# Mutating a minibinder against a PilZ domain-containing protein

The target is a PilZ domain-containing protein from Sandaracinus amylolyticus.

Target sequence: MILKHPDGESAGVTQNVSLGGALIEIKDRVTFGAEVRLRLRLAPLKEDAEIPATVRWIKDGLVGVQFGSLRAKEVWAFNQMFKDAPKV

Starting minibinder: SNSYFFLEIPASPPGEMALPILASRLPGFVVHKPEGRVRLAGRASRRRVIRAIEDLLRDMREKYRRARRANPEEAAYLKEMIRQAERLLRQLQ

In silico complex, binder last:
């Protein structure tokens, strides 16, 4: 995935994602409250999603972002990904 | 000794961040966001889940202490994250 922030772009790896946000591993520094855009692959979609977000957590190479408004297709894609969690 | 855990809190921006961070420290746990709520679910020992929450609380409290004067917006956000993690810990006791 790619994080687009005011100072440029950072490549990274998502560790988890939800409807409200994502936790990503990146090497570059960001600051709390920075407004960013997150480009990531959602498996049900053919194209990468680009989601506006705000930085809310920074520790040990992990950055937590809070998503802004999601498009309907992105919400649908997330719900498809999450429905595969069996309970036993 | 492993049990299925199902931890849920009201949806709020700080709470919605605390659960993904906790999930990153508990292998096999997933985060869902059903309407109005955020949920962490998975299998682990009770002791491991409690330890993960306590470790996260320690990290958040240290960040809060450093941010308290220098970054009030971050401090306020952390304070709410701490409250939600404490709520989760109480659910397990």
């Amino acid at each position: 995935m790619i994080l687009k922030h005011p100072d440029g772009e950072s490549a990274g790896v998502t560790q988890n994602v939800s409807l409200g946000g994502a936790l990503i591993e990146i090497k570059d520094r960001v600051t709390f409250g920075a407004e960013v855009r997150l480009r990531l692959r959602l498996a049900p979609l053919k194209e990468d999603a680009e989601i506006p977000a705000t930085v809310r957590w920074i520790k040990d190479g992990l950055v937590g972002v809070q998503f802004g408004s999601l498009r309907a297709k992105e919400v649908w894609a997330f719900n498809q990904m999450f429905k595969d969690a069996p309970k036993v | 000794s492993n049990s299925y855990f199902f931890l849920e809190i009201p949806a709020s921006p700080p709470g919605e961040m605390a659960l993904p961070i906790l999930a990153s420290r508990l292998p096999g746990f997933v985060v869902h966001k059903p309407e109005g709520r955020v949920r962490l679910a998975g299998r682990a020992s009770r002791r491991r889940v409690i330890r993960a929450i306590e470790d996260l609380l320690r990290d958040m409290r240290e960040k809060y202490r450093r941010a308290r004067r220098a970054n009030p917006e971050e401090a306020a956000y952390l304070k709410e994250m701490i409250r939600q993690a404490e709520r989760l810990l109480r659910q397990l006791q």

All structures and binding effects described here were computed, and would need confirming by experiment.

## The first helix and second strand

Step 1 checked A23P with S24T in silico, and the pair looked like a binding downgrade from the template, the best design so far. Both positions, in the binder's first helix, had only grazed the target's N16, with S24 also near its L23 and L62. The variant could not be placed reliably. Proline lacks the amide hydrogen that a helix needs and threonine branches close to the backbone, so either may have distorted the helix.

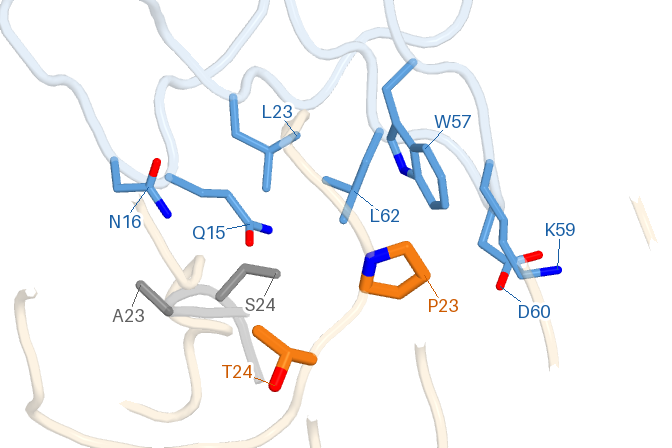
A23P and S24T overlaid on the template's pose near target N16, L23 and L62, with old side chains gray, new ones orange and target residues blue. These views use one predicted model apiece and draw its polar contacts as dashes; the text follows the consensus of the predictions, so the two can differ.

Introduced into the template in step 2, G28V with H32E produced a large loss in predicted binding. The binder's G28, in a loop, had made no lasting contact, while H32, on its second strand, had rested against the target's F82. No dependable binding mode remained. Valine may have stiffened the loop, or a carboxylate may have suited the aromatic neighbor poorly.

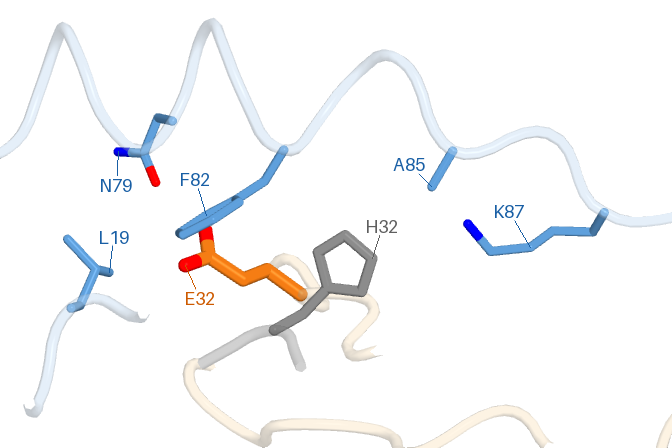
H32E overlaid on the template's pose near target L19 and F82.

By the model's reckoning, the M17N and K33M variant of step 3 was a much weaker binder than the template. The binder's M17 had lain across target strand residues G64, V65 and Q66, and its K33 against target L19. The variant's position was uncertain. Short, polar asparagine would cover that strand less well than methionine, although the two mutations could not be judged separately.

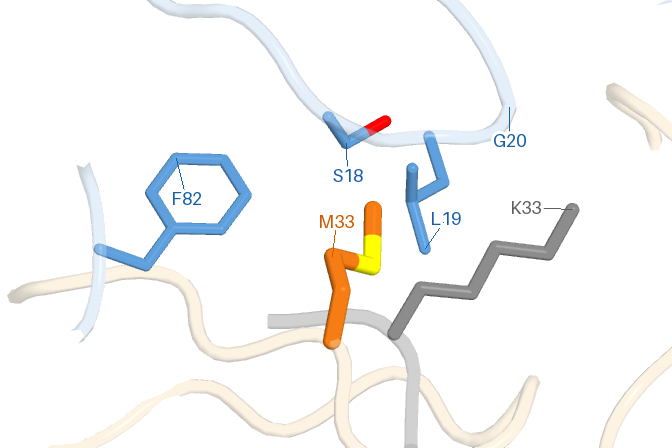
K33M beside target S18, L19 and F82.

## Around the target's W57 and its neighboring strands

In step 4, predicted engagement of the target by the E74Y and L78W variant waned sharply. In the binder's third helix, E74 had touched the target's F32 and L78 its W57. Aromatic rings can pair well, but only where there is room. The absence of a convincing complex suggested that these bulkier side chains crowded the site.

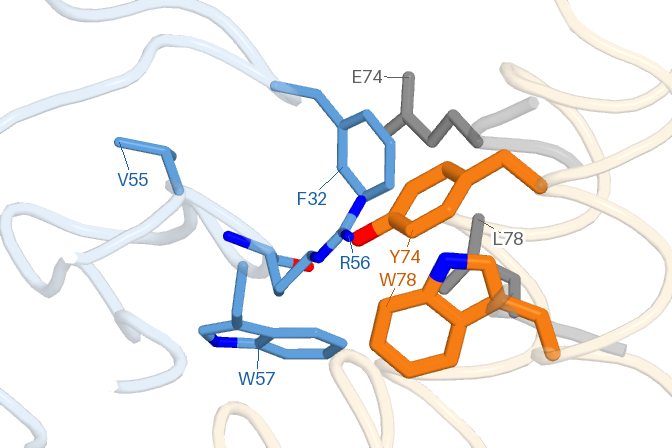
E74Y and L78W overlaid on the template's pose near target F32 and W57.

With V31E and M60L in step 5, computed binding went down. The binder's V31 had brushed target V17 and S18, and M60, in its second helix, had leaned on target W57. The model settled on no clear arrangement. A partly buried charge at 31, or a shorter reach toward the tryptophan from 60, could have been responsible.

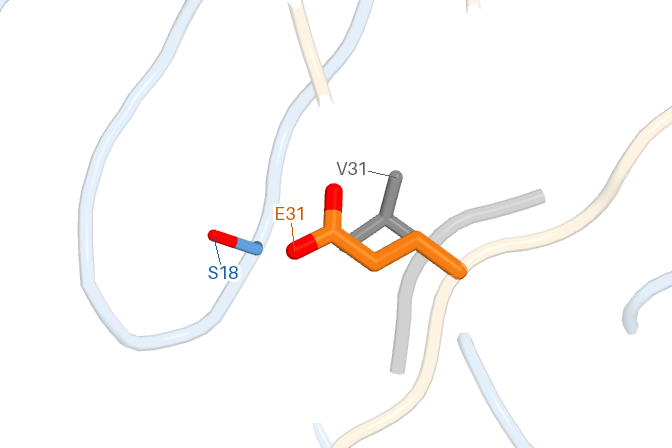
V31E beside target S18.

With the template as the baseline, M17P with D59G in step 6 greatly lowered predicted affinity. The binder's M17 had covered target G64 to Q66, and its D59 had met the target's K59. Again no trustworthy pose emerged. Proline and glycine both tend to destabilize helices, so the mutations may have harmed the fold as well as those contacts.

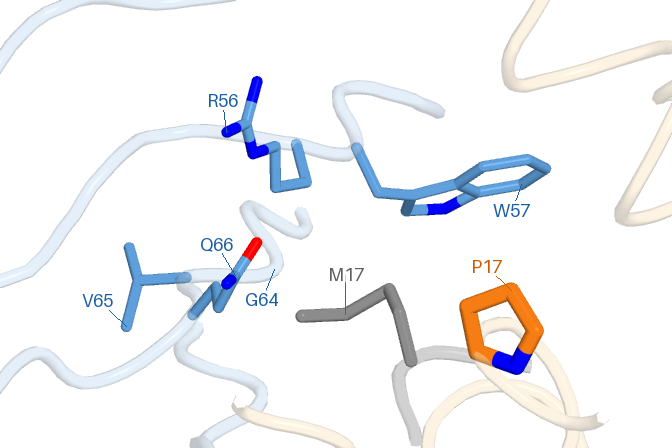
M17P overlaid on the template's pose near target G64, V65 and Q66.

## The loop, the second strand and position 77

Step 7 checked P27E computationally, and it looked like a wash. Neither proline nor glutamate at this binder loop position held a steady contact with the target. Elsewhere, the hydrogen bond from binder Y77 to target Q66 disappeared, apparently at little cost. The template was kept.

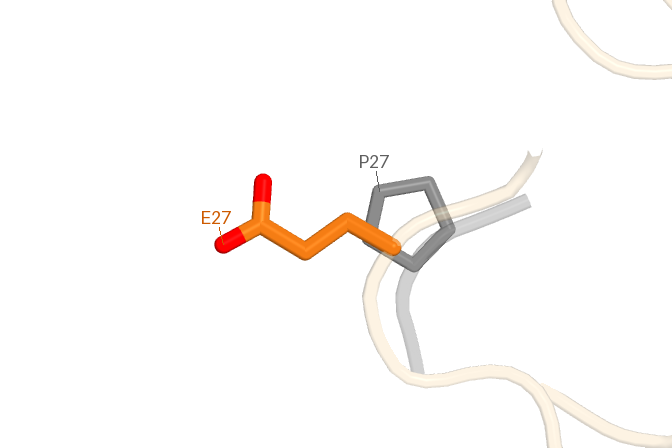
P27E, with no target residue near enough to be drawn.

Introduced in step 8, V31L with K33I produced a gain in predicted binding. Where valine had only skimmed target V17 and S18, the longer L31 packed against N16. Binder position 33 exchanged its contact with target L19 for contacts with S18 and F82. Nonpolar side chains plausibly fitted this surface more closely, though neither mutation was tested alone. Both entered the template.

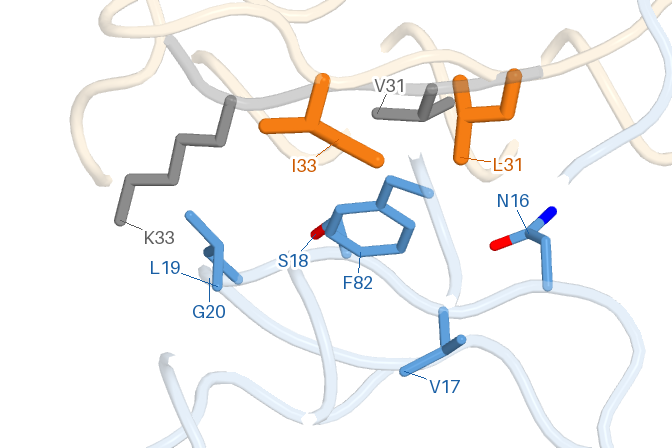
V31L and K33I near target N16, S18, L19 and F82.

The model judged the Y77Q variant of step 9 a far weaker binder than the template. The binder's Y77 had packed against target F32 and R56 and hydrogen-bonded to Q66, whereas the variant had no well-defined position on the target. Glutamine can form hydrogen bonds too, so the likelier deficit was the broad ring, a good partner for both phenylalanine and arginine.

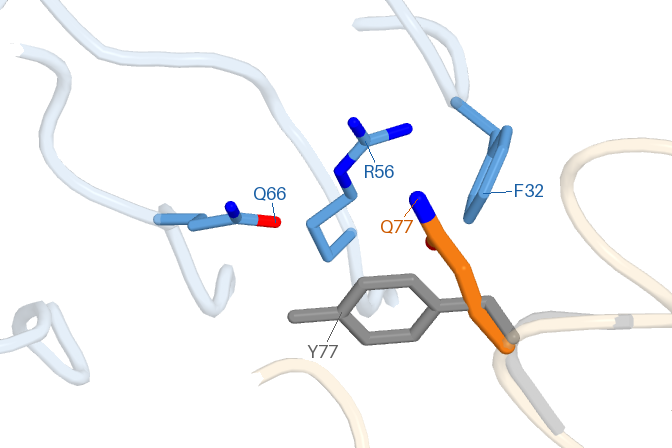
Y77Q overlaid on the template's pose near target F32, R56 and Q66.

In step 10, modelled engagement by the V30L and L56M variant waned. Binder position 30 shifted from the target's V88 to its P86, and M56 failed to keep the contact that L56 had made with target W57. The binder's F6 picked up V88, but its M17 lost target V65. Thinner packing around the tryptophan may have outweighed the rearrangement on the strand.

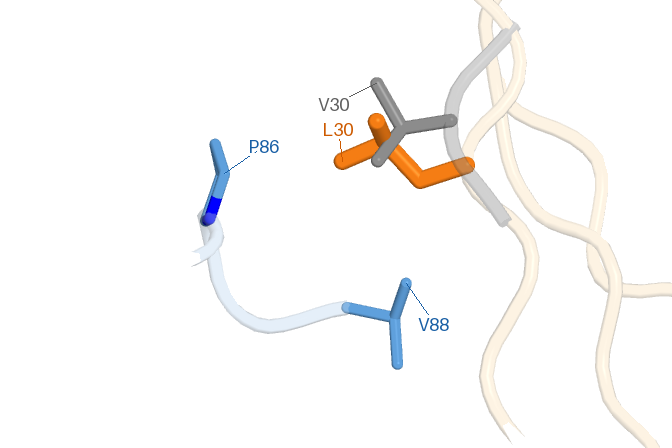
V30L near target P86 and V88.

## The target's Q15 to L23 segment and the F32 patch

With P20L in step 11, predicted binding went up. The binder's P20 had offered only a backbone hydrogen bond to target N16. Leucine kept that bond and packed against N16, V17, G21, A22 and L23, while binder M17 gained target R56 and W57, and binder L31 lost N16. The small target glycine and alanine probably left room that leucine filled, and removing a proline may also have steadied the helix. P20L joined the template.

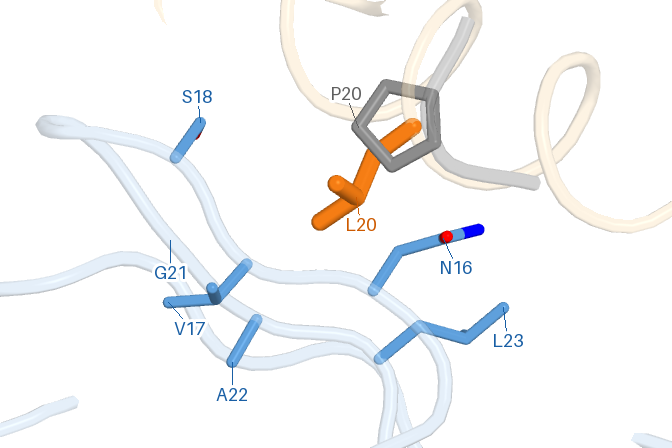
P20L against target N16, V17, G21, A22 and L23.

Relative to this template, E16S with Y77M in step 12 lowered computed affinity considerably. The binder's E16 had hydrogen-bonded to target S18 and the backbone of G20, and had packed against G20. Serine, presumably too short, held none of these contacts. M77 still touched target F32 and R56 but made no hydrogen bond to Q66. Either mutation could have accounted for the loss.

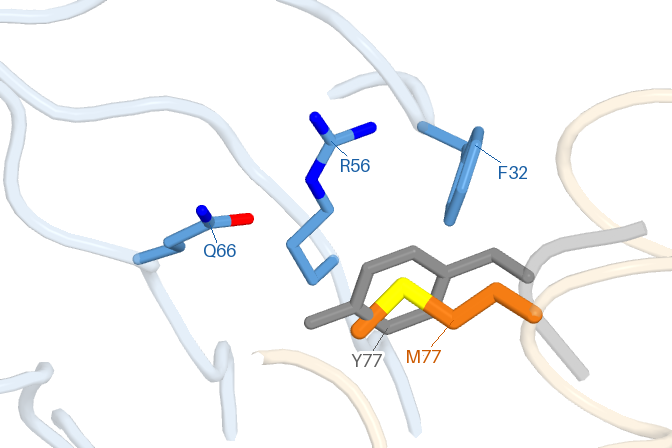
Y77M near target F32, R56 and Q66.

Checked in silico in step 13, I9M with P27E looked like a binding upgrade. Neither binder position had a steady target contact before or after. Elsewhere, binder Y4 gained target P86, F6 gained V88, and S24 formed a hydrogen bond to Q15. Meanwhile binder M17 lost R56, and L20 lost L23 and its bond to N16.

The effect seemed indirect, and these exchanges did not clearly explain it. P27E alone had been neutral, which pointed toward I9M, but that test had used an earlier template. Both mutations were carried forward.

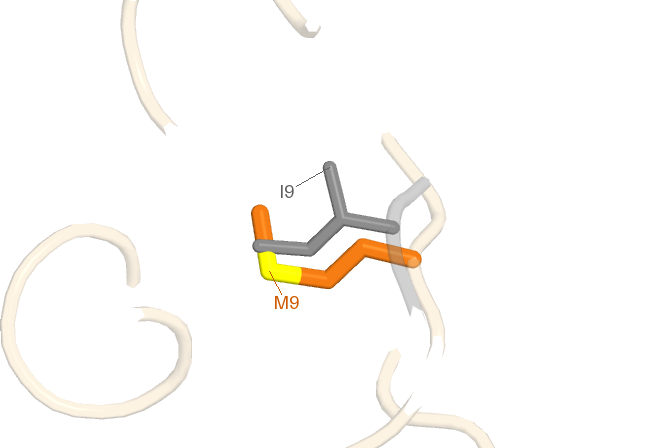
I9M, with no target residue within drawing range.

Introduced alone in step 14, Y77L produced a loss in predicted binding. Leucine touched target F32 and R56 just as tyrosine had, and the bond to Q66 was already absent from this template, so the ring itself probably mattered. The binder also lost the Y4, F6 and S24 contacts gained in step 13. In exchange, its L20 bonded to target N16 again, H32 reached K87 and I33 reached S18.

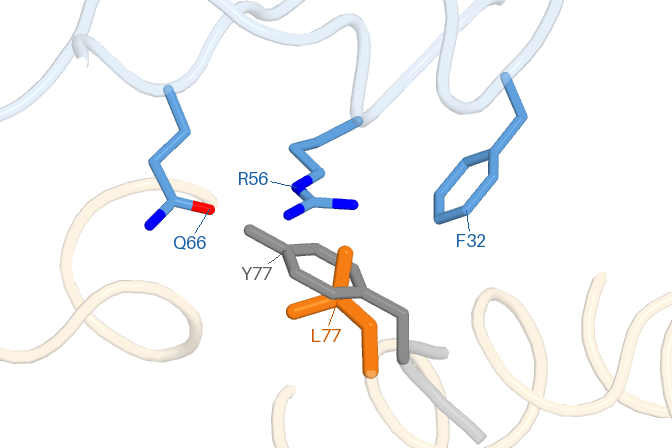
Y77L near target F32, R56 and Q66.

By the model's estimate, the L20I and H32K variant of step 15 bound more weakly than the template. Isoleucine kept target G21 and A22 but traded N16 and V17 for S18 and L23, while K32 touched target L19 as histidine had. Binder Y4 and L31 lost target P86 and A85, respectively. Isoleucine's earlier branch may have fitted less well, but the lysine could also have contributed.

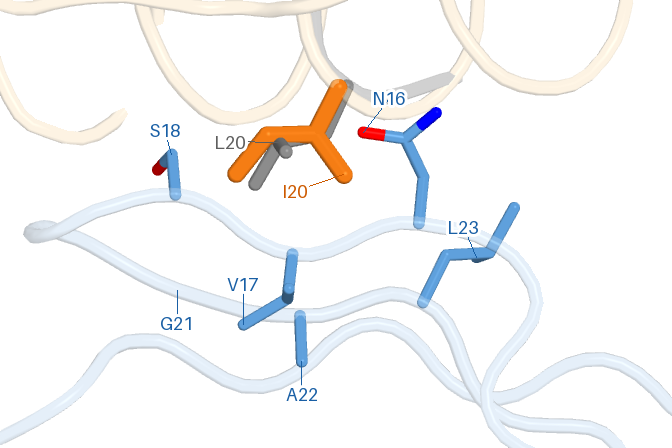
L20I among target N16, V17, S18, G21, A22 and L23.

In step 16, predicted engagement by the D59E and Y77L variant fell steeply. Binder E59 still met target K59, and L77 still met F32 and R56. The binder lost its Y4 contact with P86 and the hydrogen bonds from S24 to Q15 and G28 to N16, although L20 regained its bond to N16 and I33 reached S18 and F82. Y77L alone had cost less on the same template, so D59E appeared to add a penalty despite preserving the charge.

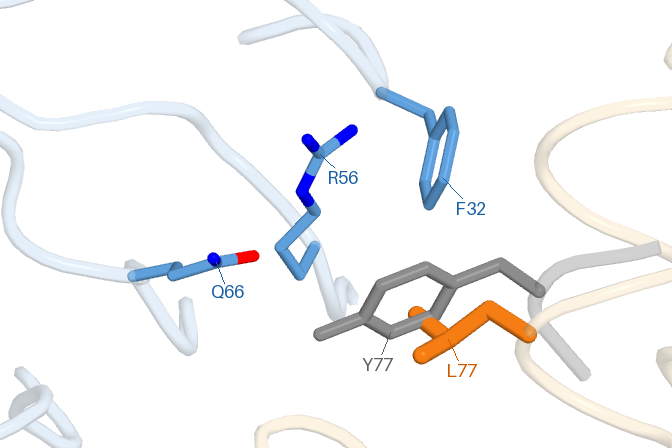
Y77L, from the variant that also carried D59E, near target F32, R56 and Q66.

With I21Y and S24T in step 17, modelled binding went down. Binder Y21 packed against target W57, as isoleucine had. T24 touched target L23 but gave up the serine's hydrogen bond to Q15. That lost bond, or added bulk beside the tryptophan, may explain the decline.

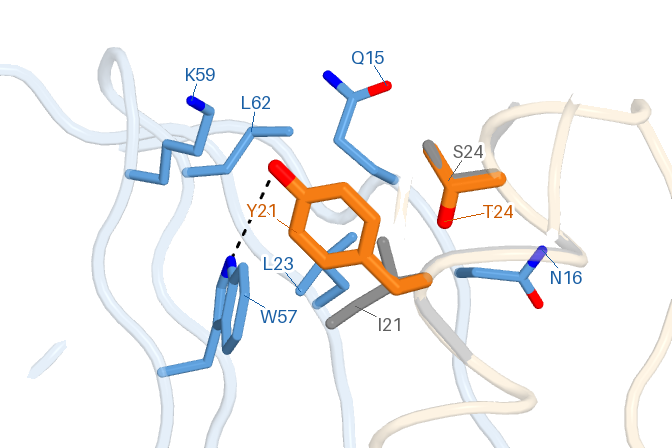
I21Y and S24T near target Q15, L23 and W57.

## What the target wants from a binder

The best design was the template from step 13, carrying I9M, P20L, P27E, V31L and K33I. It was predicted to bind far better than the starting design, through a confidently modelled interface.

Its sequence: SNSYFFLEMPASPPGEMALLILASRLEGFVLHIPEGRVRLAGRASRRRVIRAIEDLLRDMREKYRRARRANPEEAAYLKEMIRQAERLLRQLQ

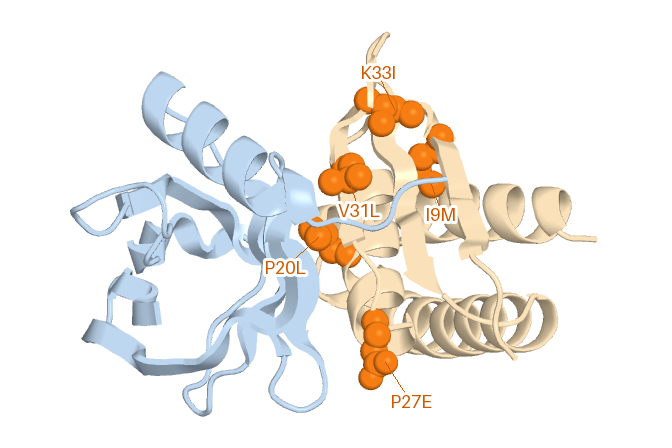
The final complex, with the target pale blue, the binder pale orange and side chains that differ from the start as orange spheres.

The predictions favored nonpolar side chains of moderate size around the target's W57, supplied by binder M17, I21, L56, M60, L78 and M81. The clearest single-mutation evidence supported leucine at binder position 20, against target N16, V17, G21 and A22, and tyrosine at 77, against target F32 and R56. Nonpolar residues at binder positions 31 and 33 were favored as a pair, although only L31 ended with steady contacts, at target F82 and A85.

The preferred polar arrangement had a long hydrogen-bond acceptor at binder position 16 for target S18 and G20, serine at 24 for Q15, and aspartate at 59 beside target K59. Binder K63 and the backbone of G28 added bonds to target I58 and N16, respectively, but were not tested in isolation.

The predictions argued against replacing the ring of Y77. Less firmly, because those mutations came in pairs, they also disfavored new prolines or glycines in the helices, larger aromatics beside target W57, and glutamate at binder positions 31 and 32.